The binder covers a largely hydrophobic patch on the ribosome maturation factor RimM from a Clostridiales bacterium, formed by several strands, their adjoining loops and a stretch near the C-terminus. It is a 94-residue helical minibinder that lays its first two helices across this surface. All structures and changes in binding described here are computed, not measured.

Target: MSMELIGVATKPQALKGQFRVKPSILNFKTFKKLDNVTIDSRQYNIESVSIRDTFVIIKLEGVDTCEQAEQFRNKQIFADIEVEVDTSFDLNRFAVIISGENIGNVTNINNFGSKDILTISGSQEIMAPIIDGLIIATDESAKTITMDKNIFESVAVYED

Starting binder: SDYVFVTQLSQEIFRLFGAKDYKMVKKHIMVLIKFELVLVENVMPPSAVEAKREISKTLDQIYEFVKNATNKQLRANFGLIMRTLAELFRRIMQ

Each variant is made from the best design so far, the parent. Edits are always to the binder, and residues numbered above 100 are the target's.

## Variant 1

In S1Y + E12L + F35N, the old S1 hydrogen-bonds through backbone to target S114, E12 lies against F112, and F35 against K115 and I131. Predicted binding falls far below the parent's. No reliable pose emerges. Swapping a phenyl ring for a small amide plausibly uncovers I131, though any of the edits could contribute.

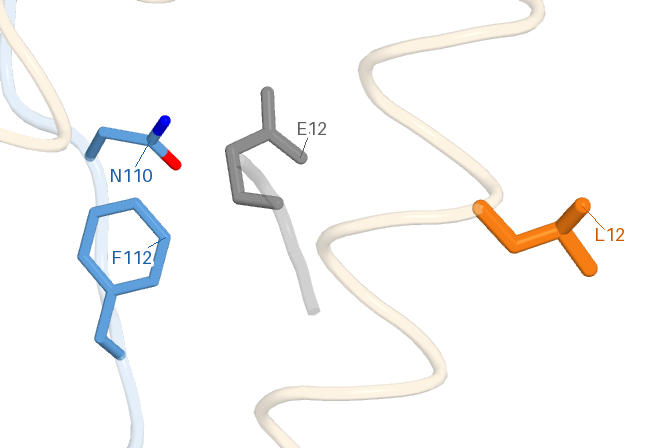
E12L near target N110 and F112, overlaid on the parent's pose, with old side chains gray, new ones orange and target residues blue. In every panel, a dashed line is a polar contact in that particular model; some don't hold up in repeat predictions, and the text doesn't count them.

## Variant 2

D2Q + F5Y + Q8Y alters helix 1. D2 grazes target S114 and K115, F5 nestles among F112, K115, I117 and P129, and Q8 touches F112 while hydrogen-bonding to the G113 backbone. Modelled binding worsens sharply. The binder cannot be placed with confidence; one possibility is that the greasy site around F5 has no room for a hydroxyl.

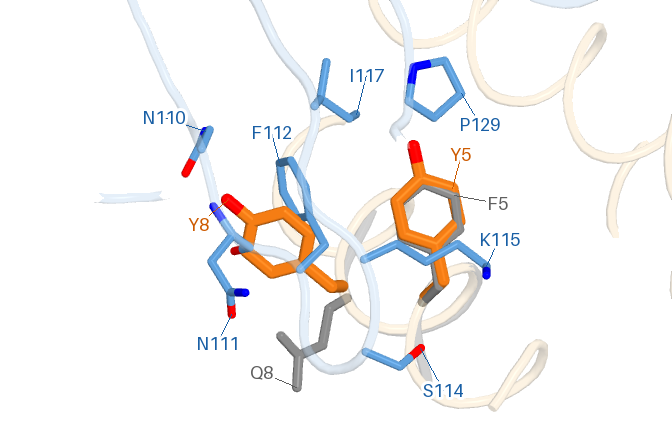
F5Y and Q8Y on the parent's pose, near target F112, K115, I117 and P129.

## Variant 3

Q8D + K23R + M24T replaces Q8 at target F112 and G113, K23, which pairs with E159, and M24, which brushes M127. The complex is predicted to weaken greatly. Again the pose is uncertain. A short, charged aspartate seems a poor neighbour for the F112 ring, but its effect is not isolated.

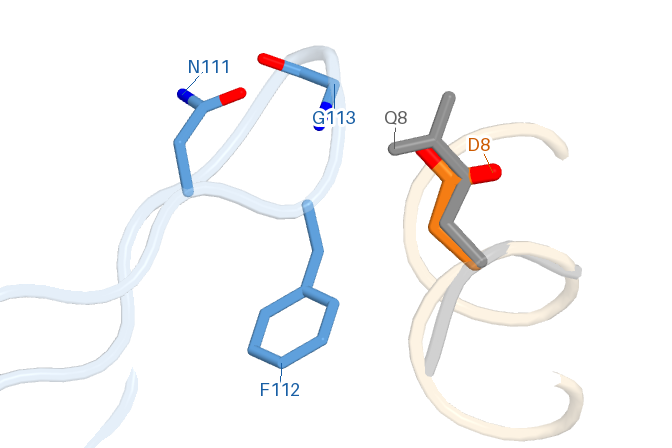
Q8D on the parent's pose, beside target F112 and G113.

## Variant 4

In K27L + R75E, the old K27 lies across target M127 and forms a salt bridge with E125, while R75, in helix 4, has no persistent target contact. This variant is a better predicted binder and becomes the parent. L27 gives up the salt bridge but touches M127 and E159, and binder K23 now also rests against E159. Leucine probably covers the methionine well enough to repay the lost ion pair, though E75, still off the interface, may help indirectly.

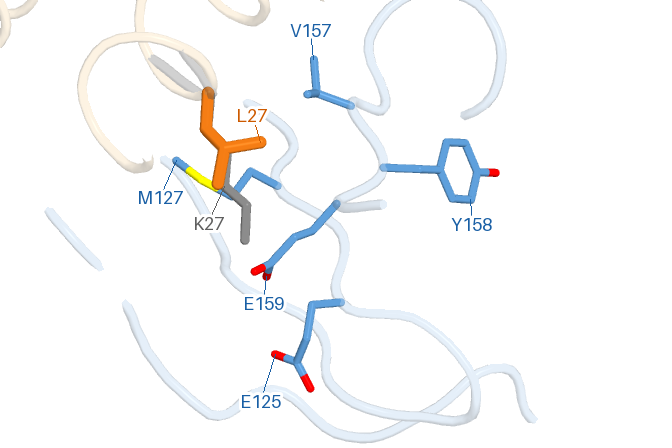
K27L among target E125, M127 and E159.

## Variant 5

H28Y + N77H changes H28, which touches only target M127, and N77, which is away from the interface. The pair makes for a better binder in the prediction and is carried forward. Y28 reaches F112 and I117 as well as M127, and hydrogen-bonds to N110. Binder M24 settles onto M127 as V31 leaves it, and H77 makes no lasting contact. Tyrosine likely suits this spot because its ring spans the hydrophobic side chains while its hydroxyl finds a polar partner.

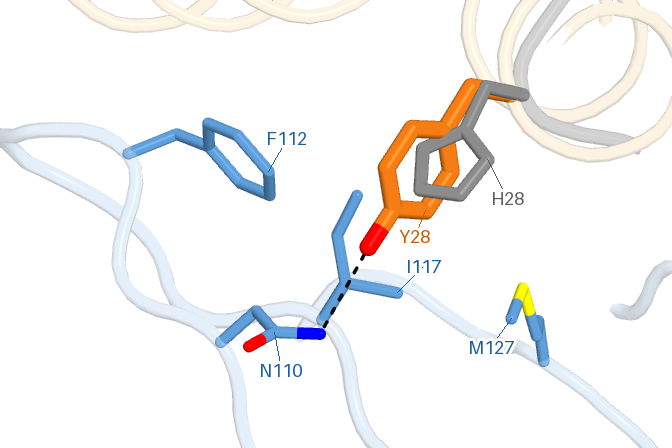
H28Y with target N110, F112, I117 and M127.

## Variant 6

L9R + K34I + Y63T replaces L9, on target F112 and I117, K34, on V155, and Y63, at the fringe of V157. One would expect this variant to bind far more weakly than the parent. There is no dependable pose to inspect, but arginine at position 9 would bring a charge into the hydrophobic patch.

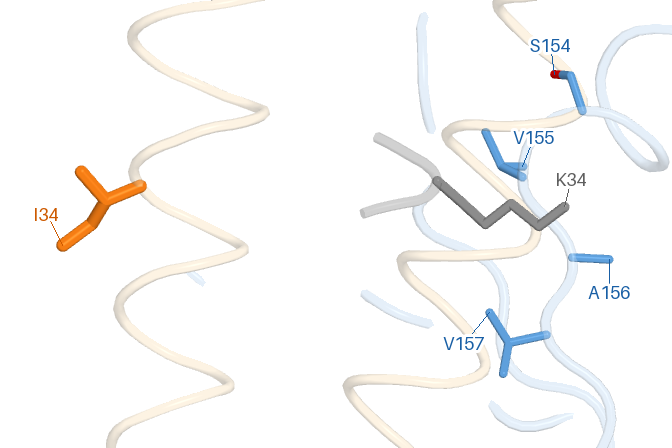
K34I on the parent's pose, near target V155, A156 and V157.

## Variant 7

S1D + K34I revisits the backbone bond from S1 to target S114 and the contact of K34 with V155. Binding is expected to drop steeply. Both contacts survive, although binder F5 loses P129. With so little changed, the contacts hardly explain the size of the loss.

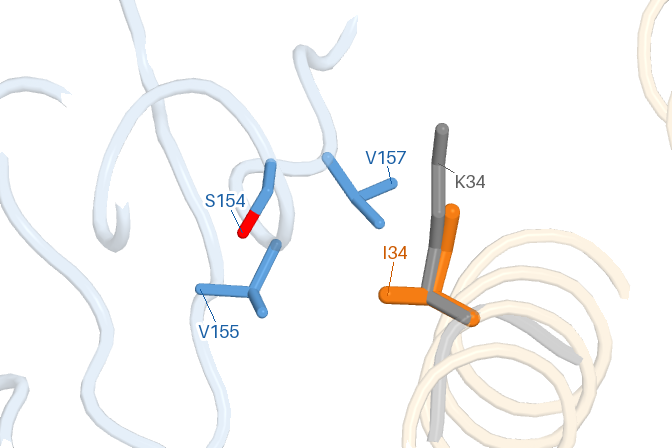
K34I near target S154, V155 and V157, with the parent laid onto the new pose.

## Variant 8

L27T + K34L changes L27, against target M127 and E159, and K34, against V155. Computed binding worsens greatly. The new residues keep those partners, but binder K23 loses its salt bridge to E159 and V31 loses I117. Threonine is smaller and less comfortable in a helix, so helix 2 may seat less well; L34 could equally be involved.

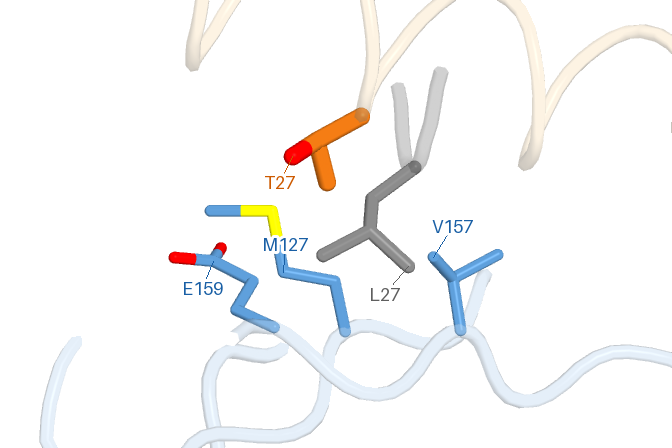
L27T with target M127, V157 and E159.

## Variant 9

F5W + K34E enlarges the ring that sits among target F112, K115, I117 and P129, and reverses the charge beside V155. The modelled complex weakens severely. No trustworthy pose results. Tryptophan, like tyrosine earlier, may overfill the site, and glutamate may be repelled by the target's acidic C-terminal stretch.

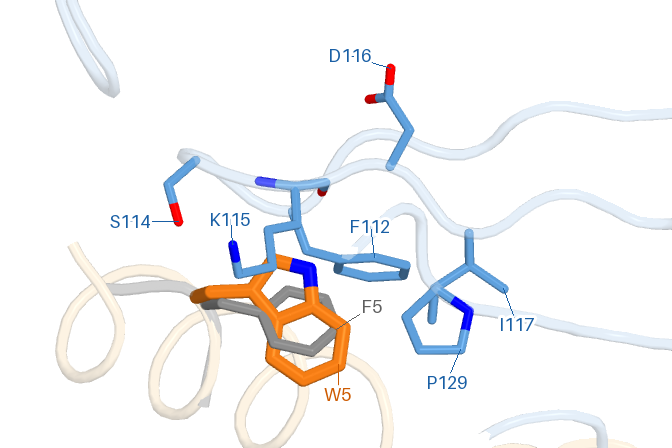
F5W on the parent's pose, among target F112, K115, I117 and P129.

## Variant 10

L27R + K34H again replaces the leucine on target M127 and E159 and the lysine on V155. The variant is a worse predicted binder than the parent. Yet R27 keeps those contacts and forms salt bridges with E125 and E159, while H34 touches V155 and V157 and hydrogen-bonds to the backbone of V155 and A156. Such exposed polar bonds may not repay the cost of shedding water.

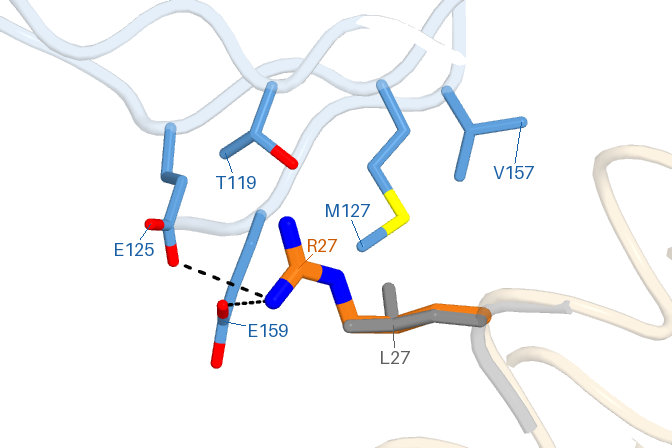
L27R among target E125, M127 and E159.

## Variant 11

In S1Q + V31M, the old S1 bonds to target S114, and V31 fits against I117, P129 and V157. These edits make for a worse binder in the model. Q1 loses the bond, and M31 trades V157 for M127 and A128. Elsewhere in the binder, V4 gains S114, Q8 shifts its hydrogen bonding from G113 to F112 and S114, L9 loses I117, and V38 loses I131. The longer methionine may be nudging both helices out of place.

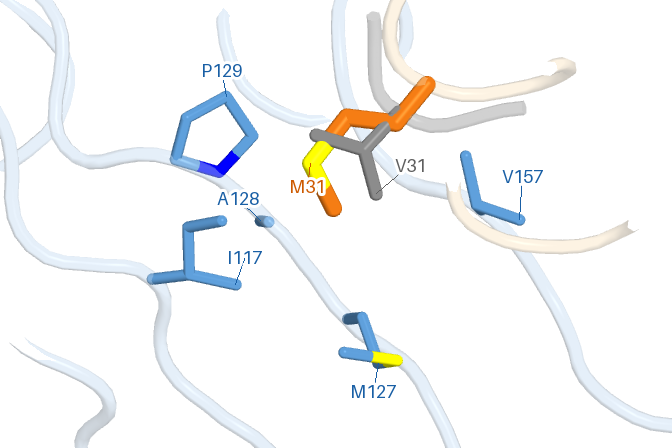
V31M with target I117, M127, A128, P129 and V157.

## Variant 12

K34R + F35Y makes conservative changes to K34, on target V155, and F35, on K115 and I131. One would expect weaker binding than the parent's. Both residues keep their partners, so the contacts offer no explanation.

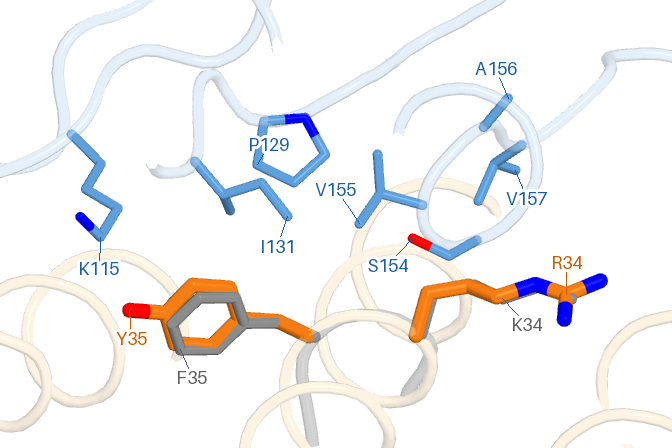
K34R and F35Y near target K115, I131 and V155.

## Variant 13

S1M + E12K changes S1, bonded to target S114, and E12, beside F112. Binding is expected to decrease. Both contacts persist, leaving the cause unclear, though the charge reversal could disturb interactions within the binder.

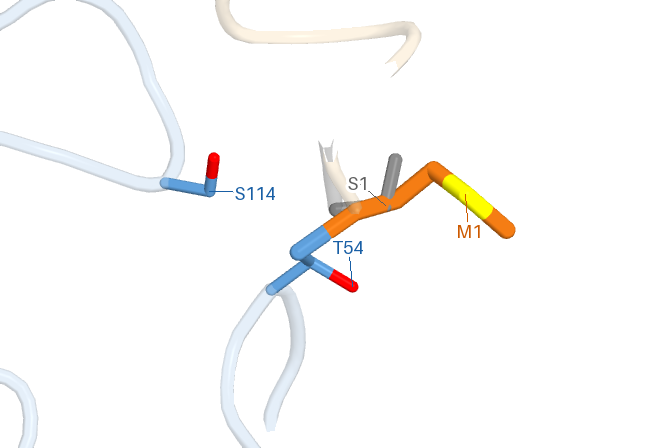
S1M near target T54 and S114, with the parent laid onto the new pose.

## Variant 14

E12D + S47D + K72E shortens the side chain beside target F112 and adds acids at two positions with no regular target contact. Predicted binding worsens. D12 still touches F112 and the other two stay clear, but binder Y28 loses I117. Aspartate may support the helix and cover the ring less well than glutamate.

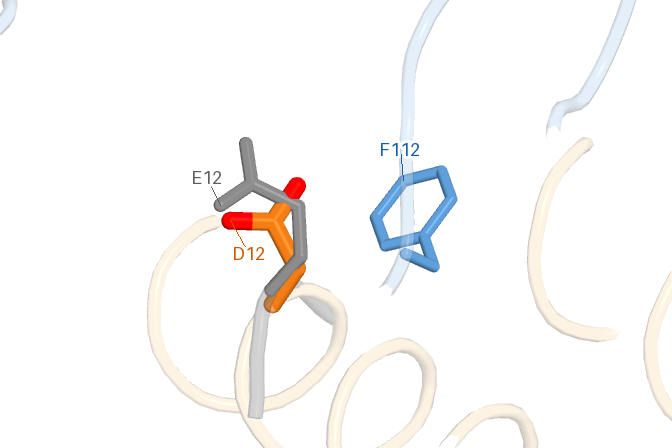
E12D beside target F112.

## Variant 15

Q8V + I33V + G79D replaces Q8, which touches target F112 and bonds to the G113 backbone, along with two residues off the interface. The complex is predicted to strengthen, and this becomes the parent. V8 keeps F112 without the hydrogen bond, while V33 and D79 remain out of contact. Binder V4 gains S114, V38 gains S154, and K34 bonds to the A156 backbone. A compact nonpolar residue may let the binder settle closer, where tyrosine or aspartate might not, although the three edits cannot be separated.

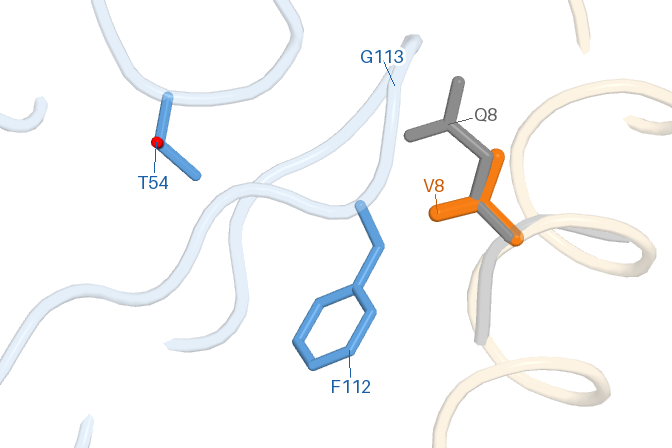
Q8V beside target F112 and G113.

## Variant 16

In Y28E + K34R, the old Y28 bonds to target N110 and covers F112, I117 and M127. In this parent, K34 touches V155 and bonds to the backbone of E153 and A156. The variant is a much worse predicted binder. E28 keeps only F112, R34 loses the A156 bond, and binder V31 regains M127. Replacing the ring with a charge on this hydrophobic surface is the likeliest cause, with arginine possibly adding to it.

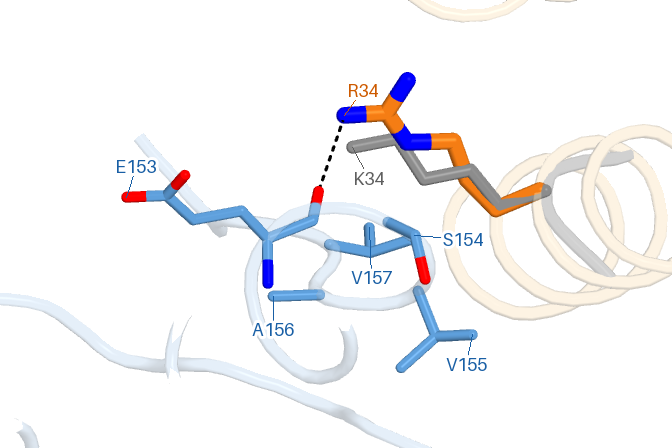
K34R near target E153, V155 and A156.

## What the target wants

The best design is variant 15, carrying Q8V + K27L + H28Y + I33V + R75E + N77H + G79D. Its modelled interface is confident, and it is predicted to bind far better than the start.

Final binder: SDYVFVTVLSQEIFRLFGAKDYKMVKLYIMVLVKFELVLVENVMPPSAVEAKREISKTLDQIYEFVKNATNKQLEAHFDLIMRTLAELFRRIMQ

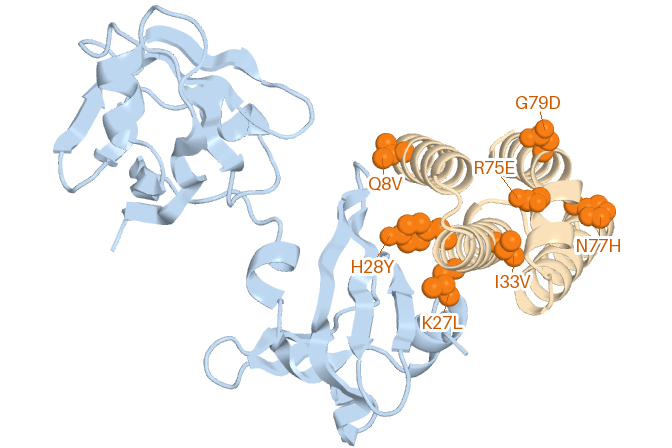
The final complex, target pale blue and binder pale orange, with side chains that differ from the start as orange spheres.

The predictions favor close hydrophobic cover of target F112, I117, M127, P129 and I131. On binder helix 1, that means phenylalanine at 5, a small nonpolar residue at 8 and leucine at 9. On helix 2, it means leucine at 27, tyrosine at 28 reaching N110, a compact valine at 31 and phenylalanine at 35, with M24, M30 and V38 completing the face.

Around the rim, the models favor keeping binder S1 at S114, D2 paired with K115, E12 beside F112, K23 paired with E159, and K34 reaching the backbone of E153 and A156. Every variant replacing S1, E12 or K34 fares worse, though always with other edits present, so these preferences are inferred.

The predictions argue against charges on the hydrophobic patch, bulkier residues at 5 or 31, and trading nonpolar cover for exposed salt bridges.